# Designing a minibinder against a viral tail protein

An arginine, long and positively charged, projects from a strand near the start of the target, a tail protein from a viral metagenome. Our 89-residue minibinder begins by lying alongside that strand. Every structure and outcome here is a computed prediction, not a laboratory measurement.

Target sequence: MGTVYRYKPSSVVAVAGFWSGNTLKVLGDLCQQIYVKAATSTTVFDVSIIDPDTISIRKFTNITGVMNDLTPFPMSGINTIEIDNATVVDETFTVLVCVLER

Starting binder: GLHKETKSDLKNYRIPFDKDPDFDYAAGIIDKNGNGETTVWSNSLKRIHEMAQQLSEEGNTAYVVSYEDSDKQIVMAIYREGERVYKKQ

In silico complex, binder last:
């Protein structure tokens, strides 16, 4: 049986529409939740998850206000979370990532 | 050099009480002014220490807290630059 952790990176501000941050090192298994919410409900943005080999493994485009994706996918190592093309200058976001580790 | 902290040094930090009922442990970062922000929750004490260590390697002072005794937050560890600089007890 694995354990779940929840990660909430600090200081998520999309300067010129872009923010990038790393996950903690995931020991493998499933990402169970990616939640990204803009402070301004009308902000449009993209979200990408990029694996340690620089491969984009998930991409969400043209999100308005908030996404809460609960579809599990494999995740391991240190992954990069990117917010891009945000339509509000220096928008702030809340990011939550929940991972099941074996 | 040795940069150990004592229990009295913890008074310099404002670690928020961010208990989540689903998790026994948390870790977070402390800014230059001593203000804490909790960034990770887990039920694995081993993993929470590893994650705090990682946060500290990224240039932060990091903390580990336990919520095992409900309604209390007990600072278990402080990490800096990948080293544990405070041990509870």
């Amino acid at each position: 049986m694995g354990t779940v952790y929840r990660y909430k990176p600090s200081s998520v501000v999309a300067v010129a529409g872009f923010w990038s941050g790393n996950t903690l090192k995931v020991l493998g298994d499933l990402c169970q939740q990616i939640y990204v919410k803009a402070a301004t409900s009308t902000t449009v943005f993209d979200v990408s998850i990029i694996d340690p080999d620089t491969i984009s493994i998930r991409k969400f485009t043209n999100i308005t206000g908030v996404m809460n994706d609960l579809t599990p996918f494999p995740m391991s190592g240190i992954n990069t979370i990117e917010i891009d093309n945000a339509t509000v200058v220096d928008e702030t976001f809340t990011v939550l990532v929940c991972v099941l580790e074996r | 050099g040795l940069h150990k902290e004592t229990k009295s040094d913890l008074k310099n930090y404002r670690i928020p009480f961010d208990k989540d009922p689903d998790f026994d442990y948390a870790a977070g970062i402390i800014d230059k002014n001593g203000n804490g922000e909790t960034t990770v929750w887990s039920n694995s004490l081993k993993r929470i220490h590893e994650m705090a260590q990682q946060l500290s390697e990224e240039g932060n002072t990091a903390y580990v807290v336990s919520y095992e005794d409900s309604d209390k937050q007990i600072v278990m560890a402080i990490y800096r630059e990948g080293e544990r600089v405070y041990k509870k007890q």

The binder's Asp20, Phe23 and Trp41 surround that arginine, Arg6. Its second strand pairs with the target's backbone at Arg6 and Lys8, while its second helix covers the target's Tyr5 and Leu24 and reaches Glu101. Each step is compared with the reference, the best design so far.

## Around the paired strands and helix

Step 1. The E37A, L55M variant shows reduced predicted binding. The binder's strand residue Glu37 rests against target Ser10, and its helix residue Leu55 against target Leu24. Both replacements only graze these partners, so either loss could be responsible.

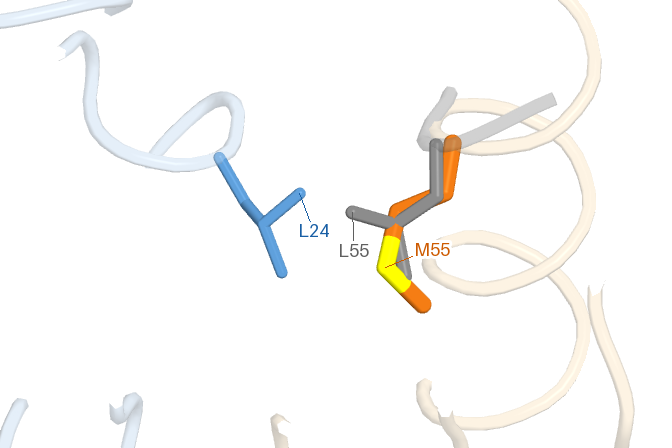
L55M beside target Leu24, with the old side chain gray, the new one orange and target residues blue. In every panel, a dashed line is a polar contact in that particular model; a bond that most other predictions lack is treated as absent in the text.

Step 2. The binder is altered by I29P and W41E, and its modelled grip loosens sharply. Glu41 keeps the backbone bond to target Arg6 and adds salt bridges to Arg6 and Lys8, but lacks tryptophan's broad ring. Pro29 loses a faint contact with target Ser10 and may also distort the binder's first strand.

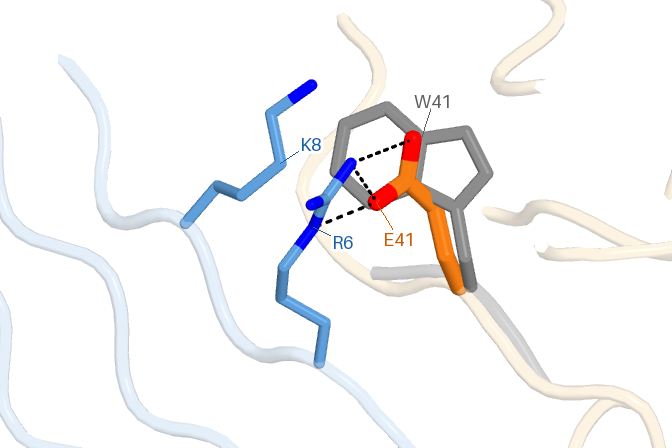
W41E with target Arg6 and Lys8.

Step 3. In predicted binding, S42H with Q54R makes the binder inferior to the reference. On the strand, His42 improves on serine's light touch, meeting target Tyr5 and hydrogen-bonding to Glu101. On the helix, however, Arg54 gives up glutamine's bonds to the target backbone at Thr23 and Lys25 and most of its contact with Leu24.

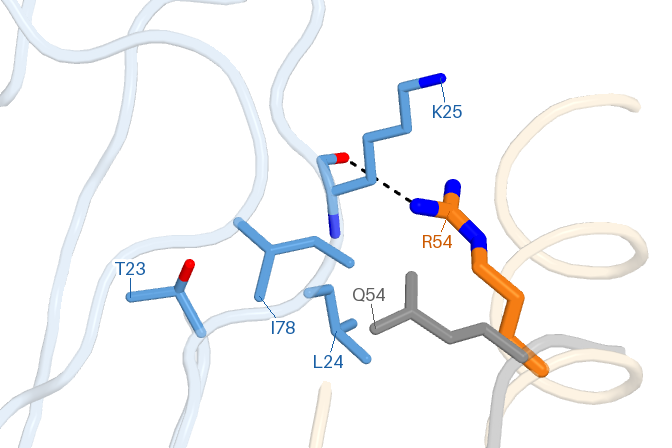
Q54R near target Thr23, Leu24 and Lys25.

Step 4. The S44L variant shows essentially unchanged predicted binding and is not kept. In this binder loop, leucine leans on target Thr3, which serine only brushes. Binder Val40 and Arg47 lose contact with target Tyr5 and Leu27 respectively, perhaps cancelling the gain.

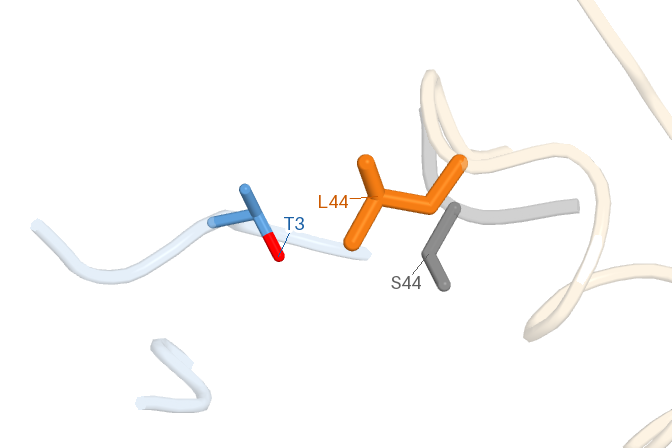
S44L beside target Thr3.

Step 5. F23I and S42D together greatly loosen the computed grip. The complex has no reliable arrangement, so new contacts cannot be read. The edits remove a loop ring from target Arg6 and put a negative charge near target Glu101, either of which might be costly.

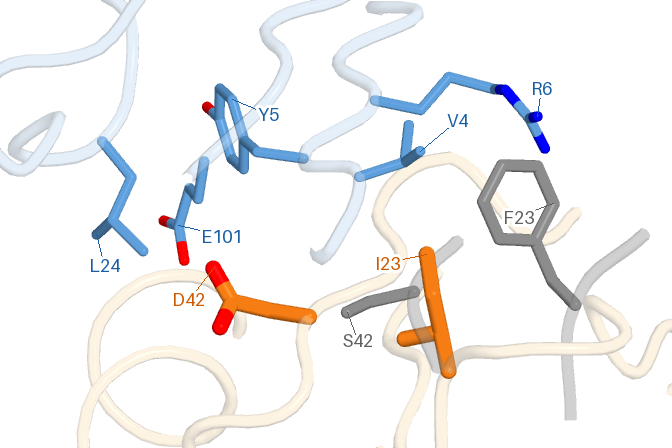
S42D and F23I with target Val4, Tyr5, Arg6 and Glu101.

Step 6. With T39I and W41E, the binder is expected to bind less well than the reference. Both strand positions keep their backbone bonds. Ile39 adds contact with target Tyr7 and Ser10, while Glu41 trades tryptophan's packing against target Arg6 for a salt bridge. Charge may be a poor substitute for that ring, although neither edit is tested alone.

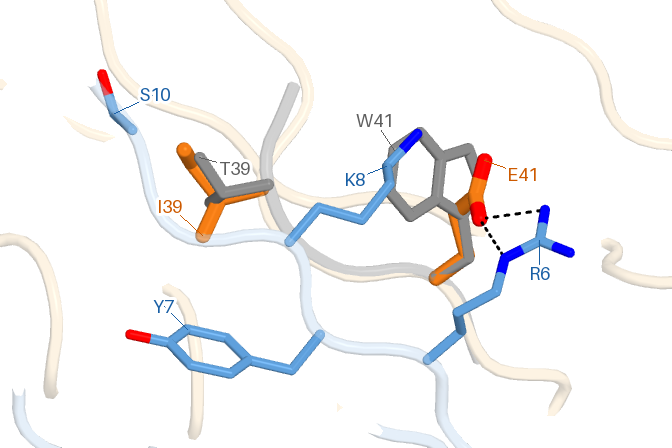
T39I and W41E with target Arg6, Tyr7, Lys8 and Ser10.

Step 7. The T39N, S70D variant shows improved predicted binding and becomes the reference. Asn39 retains threonine's backbone pairing with target Lys8, and its amide adds hydrogen bonds to that residue's backbone and to Ser10. Binder Glu37 now also bonds to Ser10, and Trp41 reaches Lys8. Loop position 70 makes no lasting target contact before or after, so asparagine is the likelier contributor, though unproven.

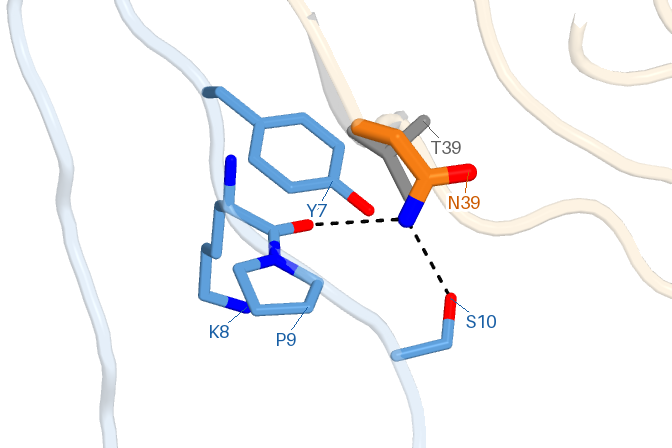
T39N alongside target Tyr7, Lys8, Pro9 and Ser10.

Step 8. The binder takes F23H and S42L, and its modelled hold weakens. His23 stays against target Arg6 but swaps phenylalanine's packing against Val4 for a bond to its backbone. Leu42 presses on target Thr3 and Tyr5, where serine makes little contact. These contacts do not explain the decline.

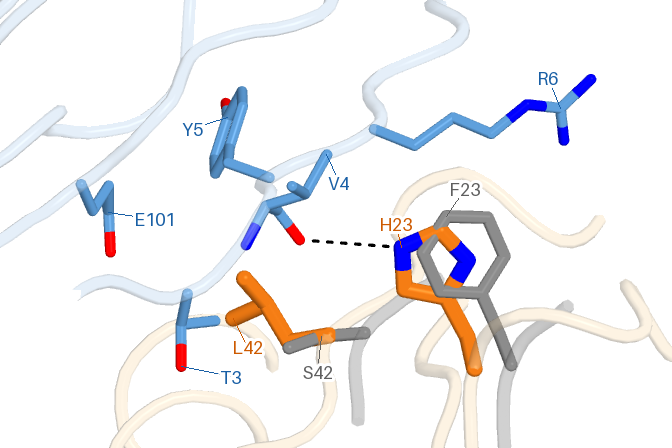
F23H and S42L with target Thr3, Val4, Tyr5 and Arg6.

Step 9. N39G with S42E leaves the binder far below the reference in predicted binding, with no trustworthy placement on the target. Glycine removes the amide that bonds to target Lys8 and Ser10 and may loosen the strand. Glu42, like the earlier aspartate, might repel target Glu101.

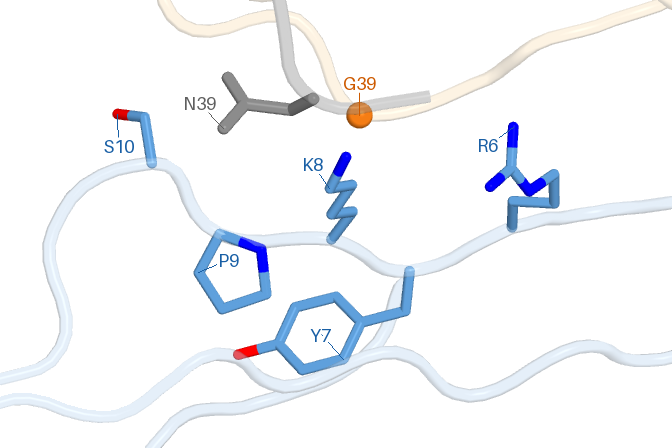
N39G with the target stretch from Arg6 to Ser10.

## The helix face over Tyr5 and Leu24

Step 10. The M51L variant shows stronger predicted binding and is carried forward. Both side chains sit against target Tyr5 and Leu24. With the partners unchanged, the inference is that branched, less flexible leucine fits this hydrophobic patch better and favors the helix.

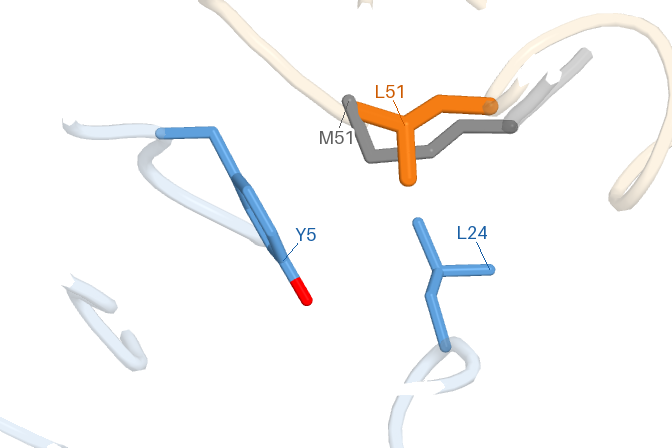
M51L against target Tyr5 and Leu24.

Step 11. I48A and E58Q tighten the computed grip, and both join the reference. Helix position 48 has no persistent target contact in either form, and Gln58 gains only a glancing one with target Leu24. Elsewhere, binder Val40 leaves target Tyr5, while binder Asn43 settles against target Val4 and bonds to its backbone. The benefit may come indirectly from this extended pairing, and cannot be assigned to either edit.

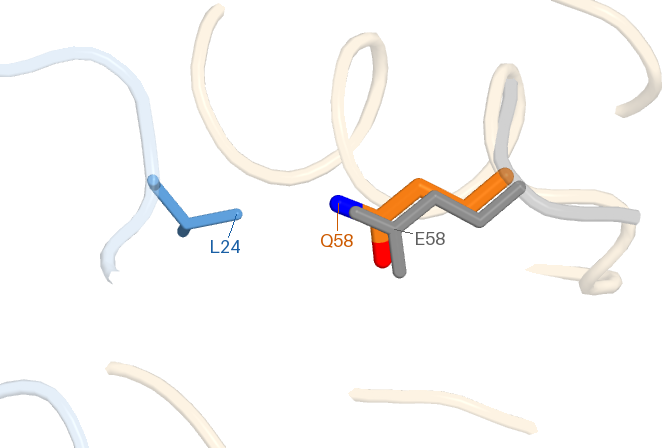
E58Q near target Leu24.

## The polar contacts flanking that patch

Step 12. N39T with Q54R presumably makes the binder a much weaker partner than the reference. Thr39 keeps the strand pairing but loses the amide's bonds to target Lys8 and Ser10. Arg54 loses the bond to the backbone of target Lys25 and scarcely reaches Leu24, so strand and helix both give up contacts.

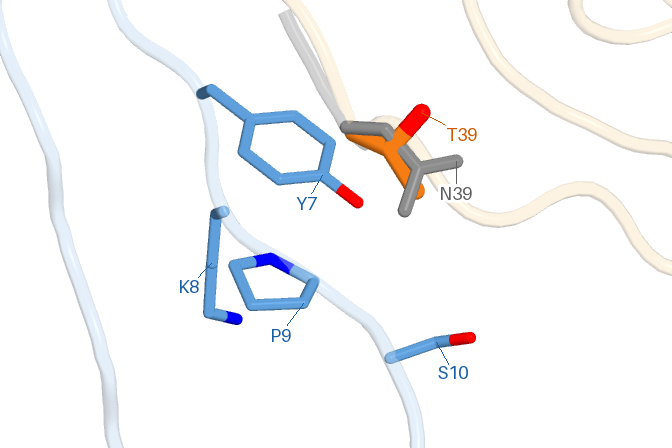
N39T alongside target Tyr7, Lys8, Pro9 and Ser10.

Step 13. The F23W, N39I variant shows greatly reduced predicted binding. Trp23 adds target Tyr5 to phenylalanine's partners, Val4 and Arg6. Ile39 touches target Tyr7 but cannot make asparagine's side-chain hydrogen bonds. Their loss is a plausible cause, though the bulkier ring may contribute.

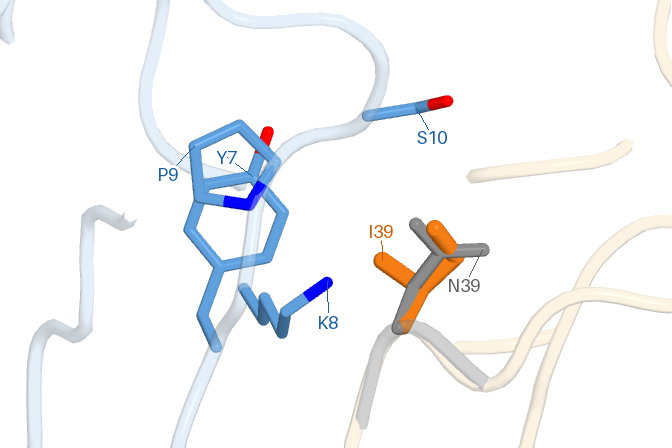
N39I alongside target Tyr7, Lys8, Pro9 and Ser10.

Step 14. The binder is altered by Q54R alone, and its modelled grip slackens markedly. Arginine keeps the bond to the backbone of target Lys25 and gains a salt bridge to Glu101, but abandons glutamine's packing against Leu24 and Lys25. Binder Ser42 and Asn43 also lose bonds to target Val4. The shorter, neutral amide seems to sit better here.

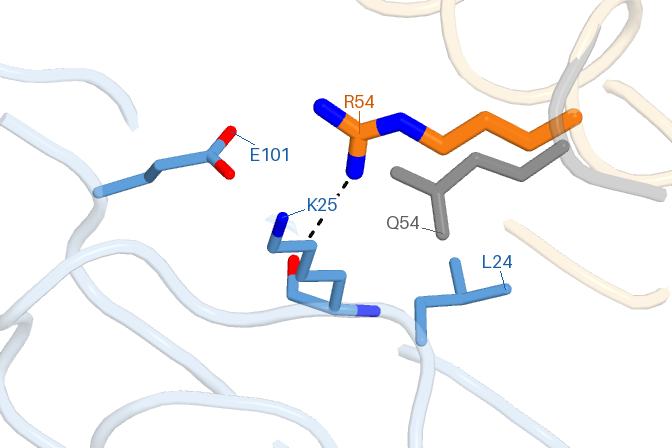
Q54R with target Leu24, Lys25 and Glu101.

## The charged sites at Arg6 and Glu101

Step 15. In predicted binding, D20E puts the binder behind the reference. Both acids form a salt bridge from the binder's loop to target Arg6, so the contacts offer no explanation. The longer side chain may be costlier to hold in place.

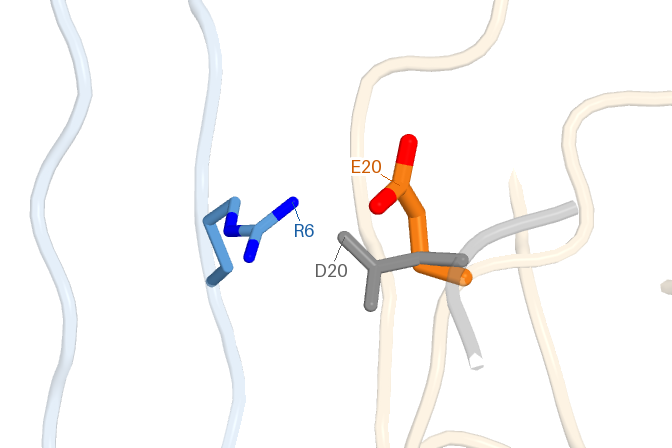
D20E beside target Arg6.

Step 16. The R47H variant shows weaker predicted binding. From the helix, Arg47 lies across target Thr3, Tyr5 and Leu27, bonds to the Lys25 backbone and forms a salt bridge with Glu101. Histidine keeps only Thr3 and Glu101, the latter through packing and a hydrogen bond, and probably lacks the reach for the rest. Binder Ser42 and Asn43 lose their bonds to target Val4 too.

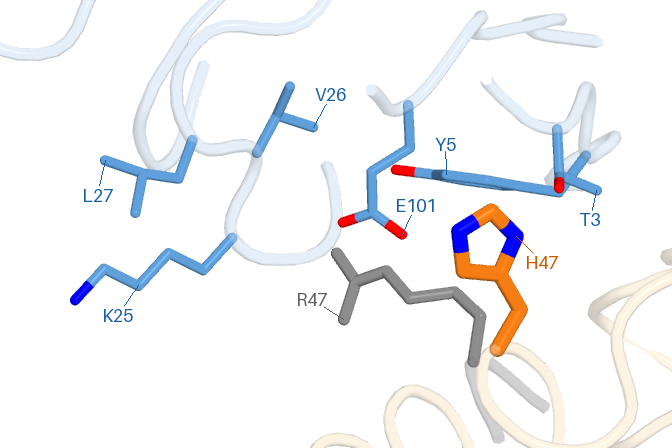
R47H among target Thr3, Tyr5, Lys25, Leu27 and Glu101.

Step 17. R47L and L55F together loosen the computed grip severely. Leu47 still touches target Thr3 and Tyr5 but loses Leu27 and both polar links, and binder Asn43 leaves target Val4. Phe55 contacts target Leu24, as leucine does. Losing the arginine is the likelier cause, given the previous step.

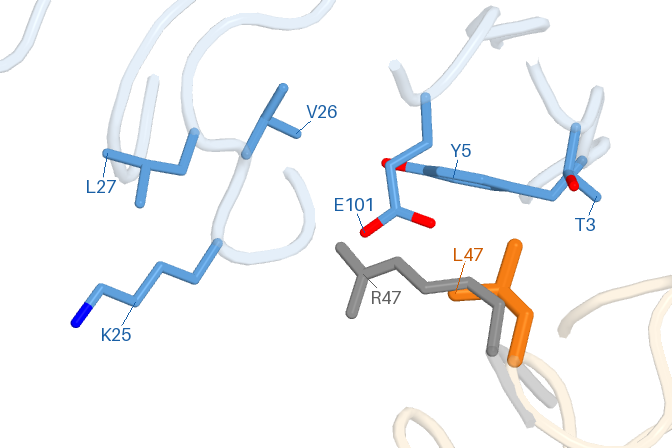
R47L among target Thr3, Tyr5, Lys25, Leu27 and Glu101.

Step 18. L51R is expected to make the binder far inferior to the reference. Arginine still meets target Tyr5 and Leu24, and adds a bond to the Lys25 backbone and a salt bridge to Glu101. Yet binder Ser42 and Asn43 lose bonds to target Val4. A charge on this hydrophobic patch, close to binder Arg47, probably costs more than the new bonds repay.

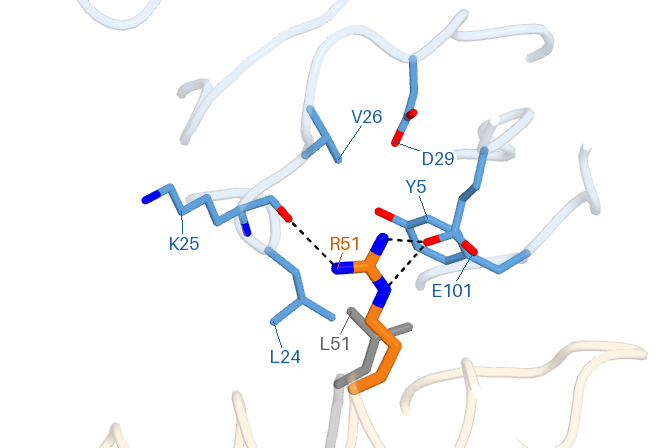
L51R with target Tyr5, Leu24, Lys25 and Glu101.

## What this target wants

The best design comes from step 11. It carries T39N, I48A, M51L, E58Q and S70D, and is predicted to bind far better than the start, with a confidently modelled interface.

Final binder: GLHKETKSDLKNYRIPFDKDPDFDYAAGIIDKNGNGETNVWSNSLKRAHELAQQLSEQGNTAYVVSYEDDDKQIVMAIYREGERVYKKQ

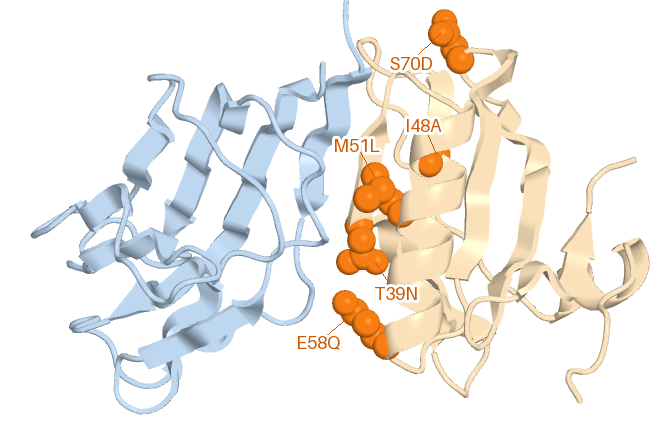
The final complex, with the target pale blue, the binder pale orange and side chains that differ from the start as orange spheres.

The predictions favor a binder strand paired with the target's Val4, Arg6 and Lys8 through positions 43, 41 and 39. Asparagine at 39 appears to suit the polar groups of target Lys8 and Ser10, helped by binder Glu37. Around target Arg6, the preferred designs keep a short acid at 20 and aromatic rings at 23 and 41. Small Ser42 is retained, though its replacements are only tested alongside other edits.

On the binder's helix, the predictions favor leucine at 51 over target Tyr5 and Leu24, with Leu55 alongside. They also favor glutamine at 54 for the target's Lys25 backbone, and arginine at 47 to span the site and reach target Glu101.

They discourage arginine at 51 or 54, shorter side chains at 47, a longer acid at 20 and, more tentatively, acids at 41 or 42. Here, a new salt bridge does not improve predicted binding when it displaces close packing or disturbs the strand pairing.